Substitutions in a nanobody designed against ATPase P

The target is ATPase P from Limnochorda pilosa: MAEVRIGLGGMSCPSCAPTIERALGEIPGVGTASVNFTVEQATVRFDPERTETQAVVHVVEEMGYTARRARAWLKLGGMSGASCAQTPPRG

The starting nanobody, numbered sequentially like the target: QVQLQESGGGLVQPGGSLRLSCAASGSISSVLTSGWYRQTPGNQRELVATIIVGVMPRYADSLKGRFTISRENAENTVYLQMNSLKPEDTAIYYCKYAILGRRRRVVEYWGQGTQVTVSS

Modelled complex:
Amino acid sequence: MAEVRIGLGGMSCPSCAPTIERALGEIPGVGTASVNFTVEQATVRFDPERTETQAVVHVVEEMGYTARRARAWLKLGGMSGASCAQTPPRG
Amino acid sequence: QVQLQESGGGLVQPGGSLRLSCAASGSISSVLTSGWYRQTPGNQRELVATIIVGVMPRYADSLKGRFTISRENAENTVYLQMNSLKPEDTAIYYCKYAILGRRRRVVEYWGQGTQVTVSS
């Protein structure tokens, strides 16, 4: 199983989260999908032999939301956050 | 590959109804979305209705209540029932299928378009 995190734009109310979760869970090869309304992010676990991240992005966009590439968030956010997290105030 | 056959367009009076159909054939694997878009001269193609992951319909806000999208699972055919048609519904209507292909990539297929004209 692979995992991807995708930023979500256009979520105007909390009920969007379970609706998006249900749709993402119907994609062939997706095992679990979790949408957090507060941080506007989907976390999707999927079988990389059956599907890819673009299927998740496509479904999100067809539902009328925007999708941000979460892979950069995991790596580049770690660069900024990892520096802060690893170093006490001096770094 | 996938071929789309659209039918059901034409000329209709205001207040009338039309039913569009789009049958998909060929190497159809997993359908992610299927639906209808429309285009008027000088404008971008806009969503009319789509079925997301086979179970979740979505409509353009201005058309809710007048149009109904449905899908025939056994024949890979998507339908658009258009009721209470208005002149502003005049457009070329395109069906679209987005399919998760054999390389696990999303591929979009578009129909050739069918003209719908609503005129007295």

All structures and binding outcomes described here come from computation, not from measurement.

The first candidate changes the nanobody's Ser30 to Asn in CDR1 and Ala98 to Gly in CDR3. Ser30 rests against target Pro28, and Ala98 against target His58. Given these substitutions, the candidate is expected to surpass the starting nanobody in binding, and it becomes the working design. Asn30 keeps the proline contact, while Gly98 only grazes the histidine. Nanobody Arg104 gains a backbone hydrogen bond to target Glu52, so the benefit may come from CDR3 settling differently.

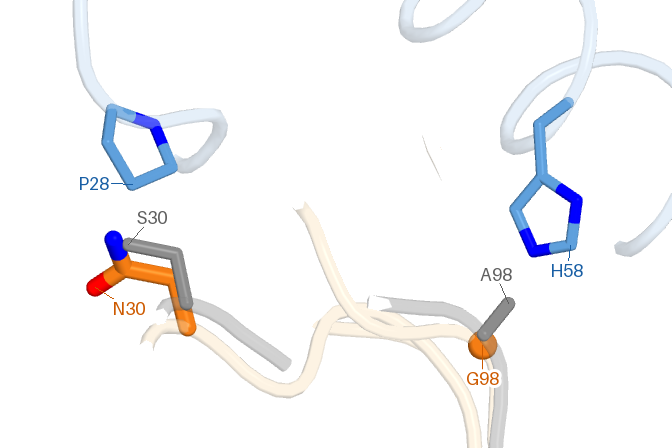
Ser30 to Asn and Ala98 to Gly beside target Pro28 and His58, with old side chains gray, new ones orange and target residues blue. Dashes in these pictures mark polar contacts in a single prediction; the text goes by what most predictions agree on, which may be fewer bonds.

The next candidate changes Thr50 to Lys, Val55 to Tyr and Val106 to His. In CDR2, Thr50 hydrogen-bonds to target Glu62 and Val55 touches target Thr19 and Ala23; in CDR3, Val106 meets target Gln54, Ala55 and His58. Predicted affinity drops sharply relative to the working design. Lys50 forms a salt bridge with target Glu62, Tyr55 reaches target Met63, and His106 hydrogen-bonds to target His58. However, nanobody Arg58 loses its hold on target Glu62 and Met63, suggesting that the new contacts displace more useful ones.

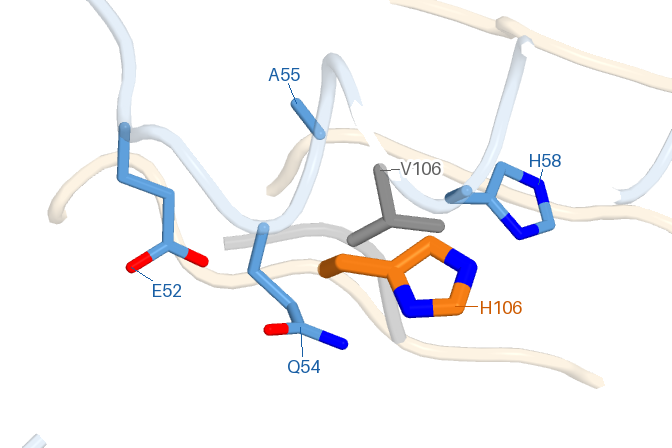
Val106 to His, with target Glu52, Gln54, Ala55 and His58.

Thr33 to Val is paired with Leu100 to Lys. Thr33 hydrogen-bonds to target His58, and Leu100 lies against target Pro28. The predicted advantage goes to the working design by a wide margin. The candidate cannot be placed reliably on the target, so contacts offer no explanation.

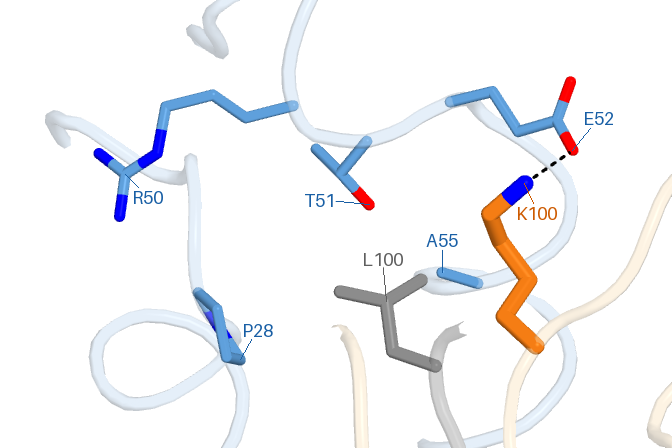
Leu100 to Lys, with target Pro28, Arg50 and Thr51.

Gly98 to Gln comes with Arg105 to Ser. Gly98 grazes target His58, while Arg105 forms a salt bridge with target Glu52. Computed affinity is severely compromised. Gln98 hydrogen-bonds to the histidine, but nanobody Thr33 and Thr50 lose their hydrogen bonds, and Ser105 hardly reaches the glutamate. Either the lost charge pair or the added bulk could be responsible.

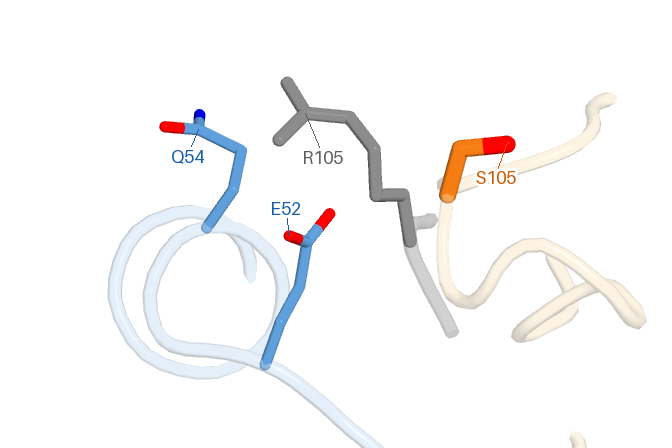
Arg105 to Ser, with target Glu52 and Gln54.

Next come Asn30 to Thr, Leu100 to Trp and Glu108 to Pro. Asn30 and Leu100 touch target Pro28, while Glu108 touches target His58 and lies near target Glu62. This candidate is modelled as a much worse binder than the working design. Thr30 keeps its contact, Trp100 lies on target Arg50 and Thr51, and Pro108 has no lasting partner. Nanobody Arg104 loses its backbone bond to target Glu52, perhaps because the large ring or the rigid proline distorts CDR3.

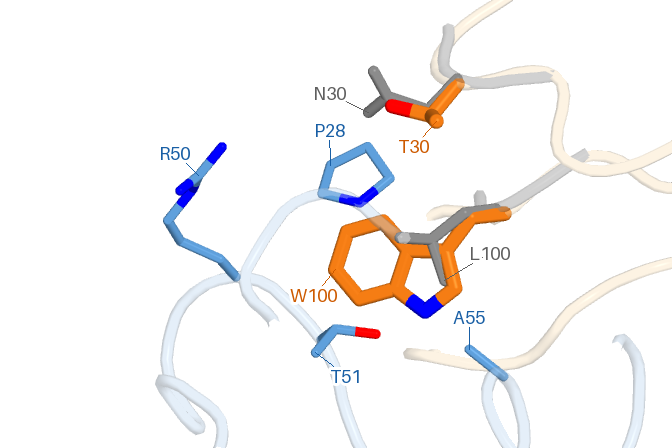
Leu100 to Trp and Asn30 to Thr near target Pro28, Arg50 and Thr51, with the old binder laid onto the new pose.

Another candidate combines Ile28 to Val, Val53 to Thr and Gly98 to Ser. Ile28 has no lasting target contact, Val53 touches target Glu26, and Gly98 grazes target His58. Given these changes, it is expected to bind better than the working design, and all three are carried forward. Thr53 hydrogen-bonds to the backbone of target Ala23 and nestles against target Glu26, Ile27 and Val59. Ser98 hydrogen-bonds to target His58 in place of nanobody Thr33, while Val28 stays out of contact. Small hydroxyl side chains plausibly suit these helices by adding hydrogen bonds with little bulk, though no substitution is tested alone.

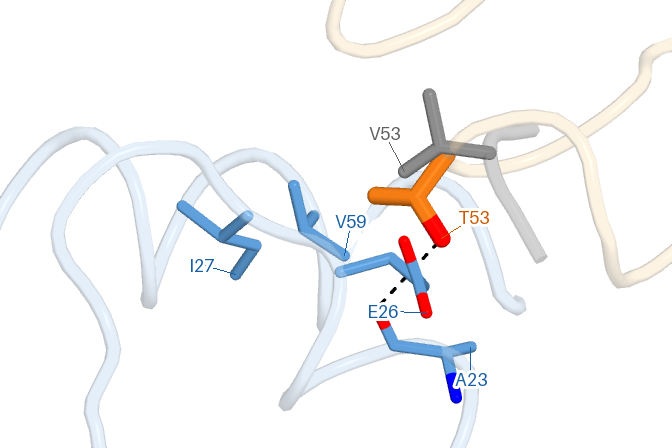
Val53 to Thr, with target Ala23, Glu26, Ile27 and Val59.

Val31 to Ile, Thr53 to Gly and Arg103 to Ser follow. Of the old residues, only Thr53 steadily engages the target, at Ala23, Glu26, Ile27 and Val59. Modelled affinity decreases greatly relative to the new working design. Gly53 merely brushes target Glu26, and the other two remain out of contact, so losing the threonine's packing and hydrogen bond is the likeliest cause.

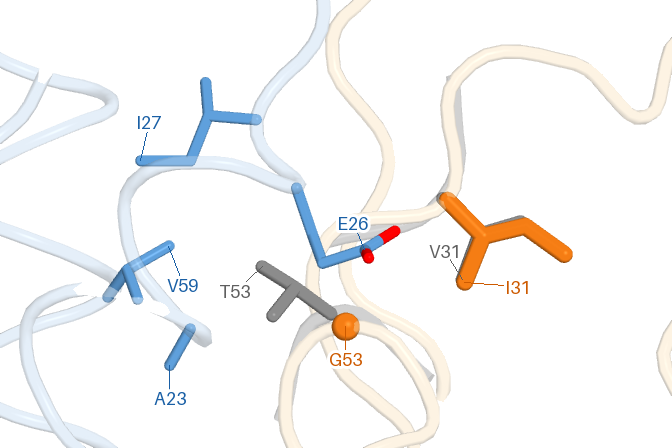
Thr53 to Gly and Val31 to Ile, with target Ala23, Glu26, Ile27 and Val59.

Now consider Leu32 to Lys, Val55 to Phe and Ser98 to Asp. Leu32 touches target His58 and Val59, Val55 sits on target Arg22, Ala23 and Glu26, and Ser98 bonds to target His58. The binding prediction strongly favors the working design. No trustworthy complex emerges, so blaming the new charges or the bulky ring would be conjecture.

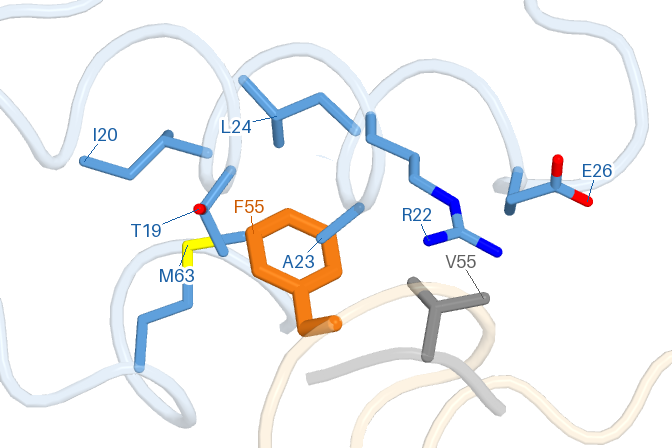
Val55 to Phe near target Arg22, Ala23 and Glu26, with the candidate laid onto the earlier design's pose.

Val31 to Ile returns alongside Ser34 to Glu. Neither old residue touches the target consistently. Predicted affinity is compromised. The new residues make no steady contact either, but nanobody Thr53 loses its grip on target Ala23 and Ile27, which suggests an indirect effect on how the loops sit.

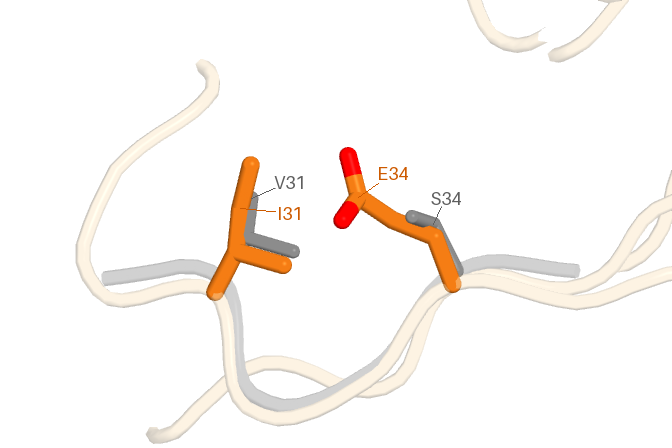
Val31 to Ile and Ser34 to Glu, with the old binder laid onto the new pose and no target residue close enough to draw.

The next candidate carries Thr33 to Ile, Arg58 to Tyr and Arg104 to Gly. Thr33 touches target Glu62, and Arg58 hydrogen-bonds to that residue's backbone. Arg104 bonds to the backbone of target Pro48 and lies along target Glu49, Arg50 and Thr51. The candidate is predicted to be a far weaker binder than the working design. Ile33 keeps its contact, Tyr58 touches target Met63 and Gly64 without a hydrogen bond, and Gly104 scarcely meets the target loop. The two arginines probably serve as anchors.

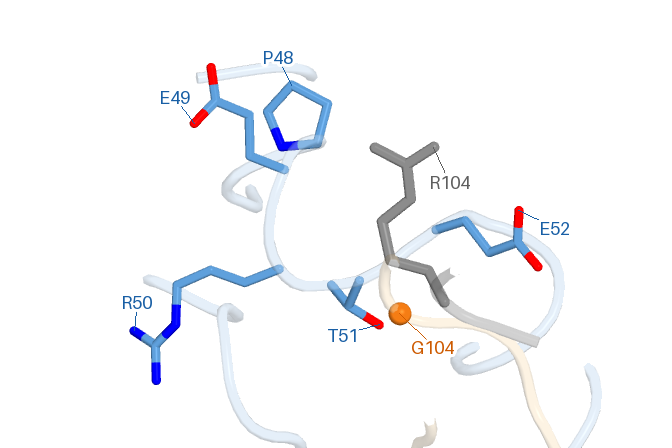
Arg104 to Gly, with the target loop from Pro48 through Glu52.

Thr33 to Val is then tried with Val55 to Thr and Arg58 to Asn. Thr33 touches target Glu62, Val55 covers target Arg22, Ala23 and Glu26, and Arg58 engages target Glu62 and Met63. With these substitutions, binding is expected to fall far short of the working design. Val33 keeps its contact and Asn58 retains the backbone bond, but Thr55 nearly loses touch, and neither Asn58 nor nanobody Met56 rests on target Met63. Reduced nonpolar packing may explain the decline.

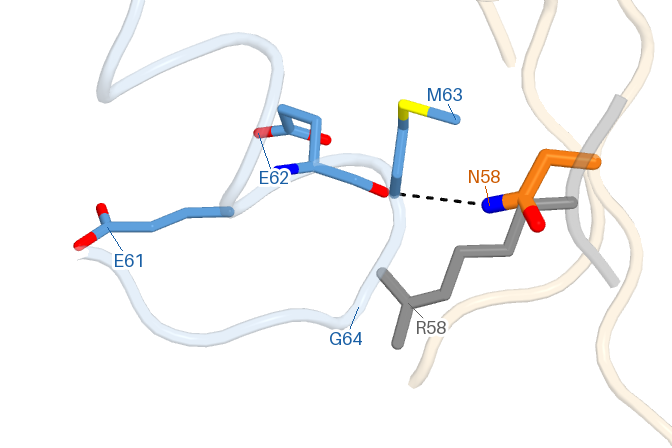
Arg58 to Asn, with target Glu62, Met63 and Gly64.

Thr53 to Ile, Arg58 to Trp and Arg104 to Lys replace residues that hydrogen-bond to the target backbone at Ala23, Glu62 and Pro48, respectively. Computed affinity falls steeply against the working design. All three bonds disappear, although Ile53 and Lys104 keep some or all of the old packing and Trp58 meets target Pro88. Packing and preserved charge apparently do not make up for them.

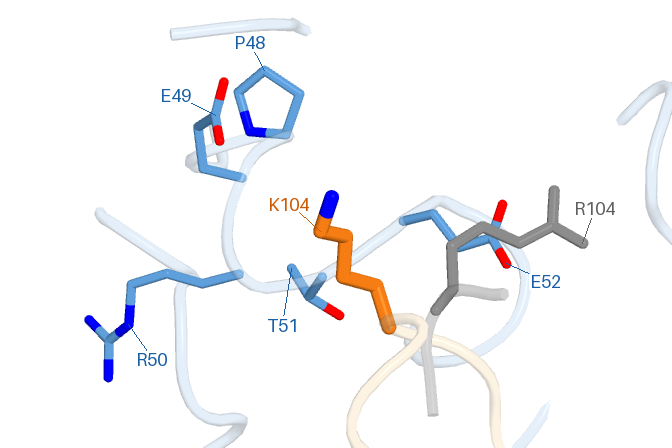
Arg104 to Lys, with the target loop from Pro48 through Glu52.

Another candidate changes Thr33 to Leu, Thr53 to Asn and Lys96 to Ser. Thr33 touches target Glu62, Lys96 forms a salt bridge with it, and Thr53 bonds to target Ala23. In predicted binding, the working design holds a large advantage. The candidate's placement is too uncertain to interpret, though serine cannot supply the lysine's charge.

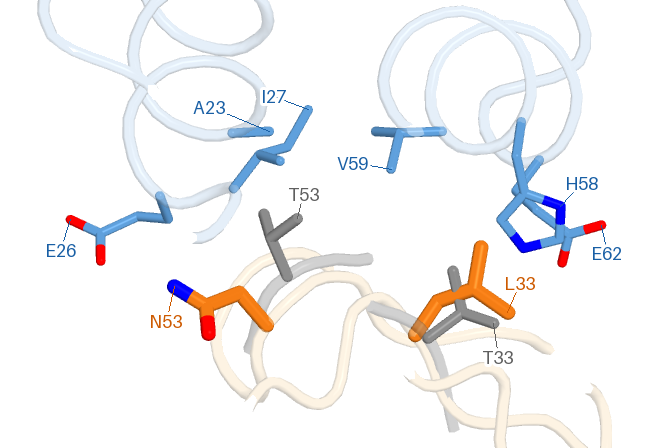
Thr53 to Asn and Thr33 to Leu near target Ala23, Glu26, His58 and Glu62, with the candidate laid onto the earlier design's pose.

Thr50 to Asp, Lys96 to Tyr and Arg103 to Asn come next. Thr50 brushes target Glu62, Lys96 pairs with its charge, and Arg103 has no steady partner. Modelled affinity is reduced. Tyr96 hydrogen-bonds to the glutamate, Asp50 puts a negative charge beside it, and Asn103 stays out of contact. Trading attraction for repulsion is a likely cost.

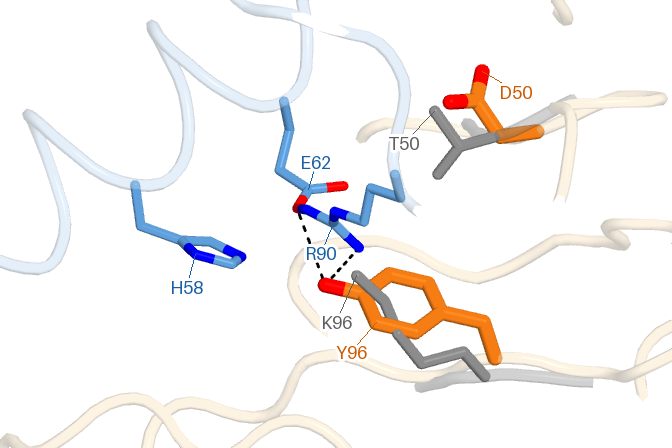
Lys96 to Tyr and Thr50 to Asp, with target His58, Glu62 and Arg90.

Arg58 to Tyr and Arg104 to Gly reappear, now with Arg103 to Ser. Arg58 and Arg104 bond to the target backbone at Glu62 and Pro48, while Arg103 is unengaged. The candidate is expected to be a much poorer binder than the working design. Tyr58 and Gly104 only skim the target, and Ser103 gains no contact. This again suggests lost anchors, and removing positive charge near an acidic surface may add to the cost.

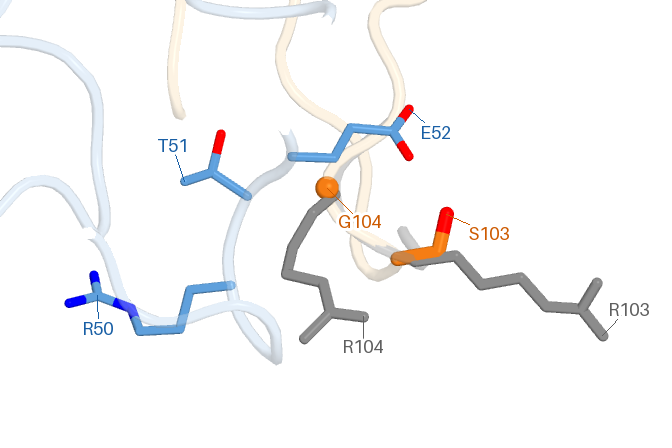
Arg104 to Gly and Arg103 to Ser near target Arg50, Thr51 and Glu52, with the old binder laid onto the new pose.

Thr33 to Asp is combined with Thr50 to Gly and Ile52 to Leu. Thr33 and Ile52 touch target Glu62, Thr50 brushes it, and Ile52 also meets target Met63. Given these substitutions, predicted binding trails the working design by a long way. Leu52 keeps its contacts and adds target Val59, Gly50 has none, and Asp33 sits close to the glutamate. Repulsion between like charges is again a plausible reason.

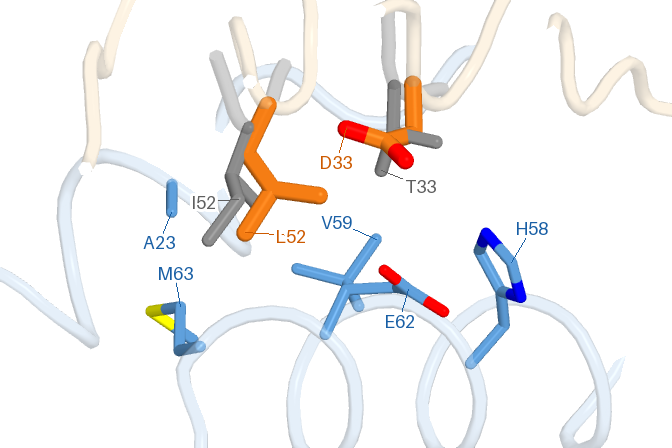
Ile52 to Leu and Thr33 to Asp, with target Val59, Glu62 and Met63.

Thr53 to Ser, Arg58 to Ser and Arg104 to Asn shorten the residues bonded to the target backbone at Ala23, Glu62 and Pro48. Relative to the working design, computed affinity decreases greatly. Asn104 bonds to the backbone of target Pro48 and Glu49, but Ser53 touches only target Glu26 and Ser58 loses steady contact. The losses in CDR2 seem to outweigh what the asparagine provides.

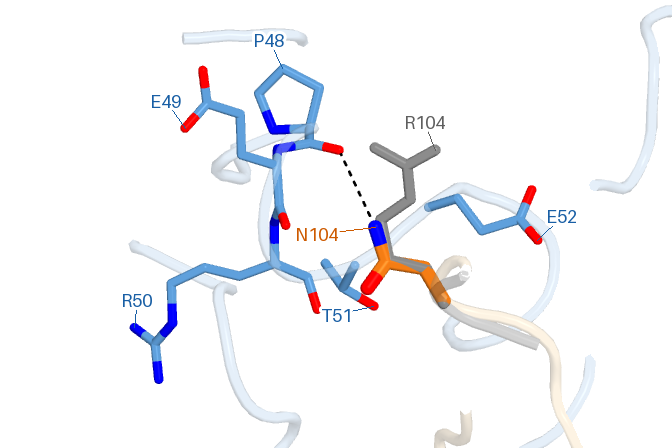
Arg104 to Asn, with the target loop from Pro48 through Glu52.

The best design by prediction differs from the start by Ile28 to Val, Ser30 to Asn, Val53 to Thr and Ala98 to Ser, and its interface is modelled with confidence: QVQLQESGGGLVQPGGSLRLSCAASGSVSNVLTSGWYRQTPGNQRELVATIITGVMPRYADSLKGRFTISRENAENTVYLQMNSLKPEDTAIYYCKYSILGRRRRVVEYWGQGTQVTVSS

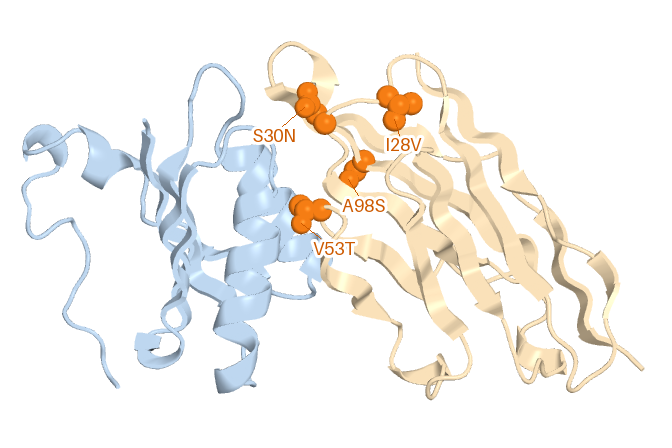
The whole final complex, with the target pale blue, the nanobody pale orange and side chains that differ from the start as orange spheres.

Because substitutions always come in groups, preferences at single positions remain inferences. The predictions favor small hydroxyl side chains against the target's helices: threonine at nanobody position 53, beside target Ala23, and serine at 98, beside target His58. Around them, the nanobody's nonpolar Leu32, Ile52, Val55, Met56 and Val106 cover the helical surface. The predictions also favor lysine at 96 to pair with target Glu62, and arginines at 58 and 104, long enough to lie along the target while bonding to its backbone. They disfavor new acidic residues near target Glu62, shrinking Thr53 and replacing either arginine, and no candidate that introduces a large aromatic ring is predicted to bind better.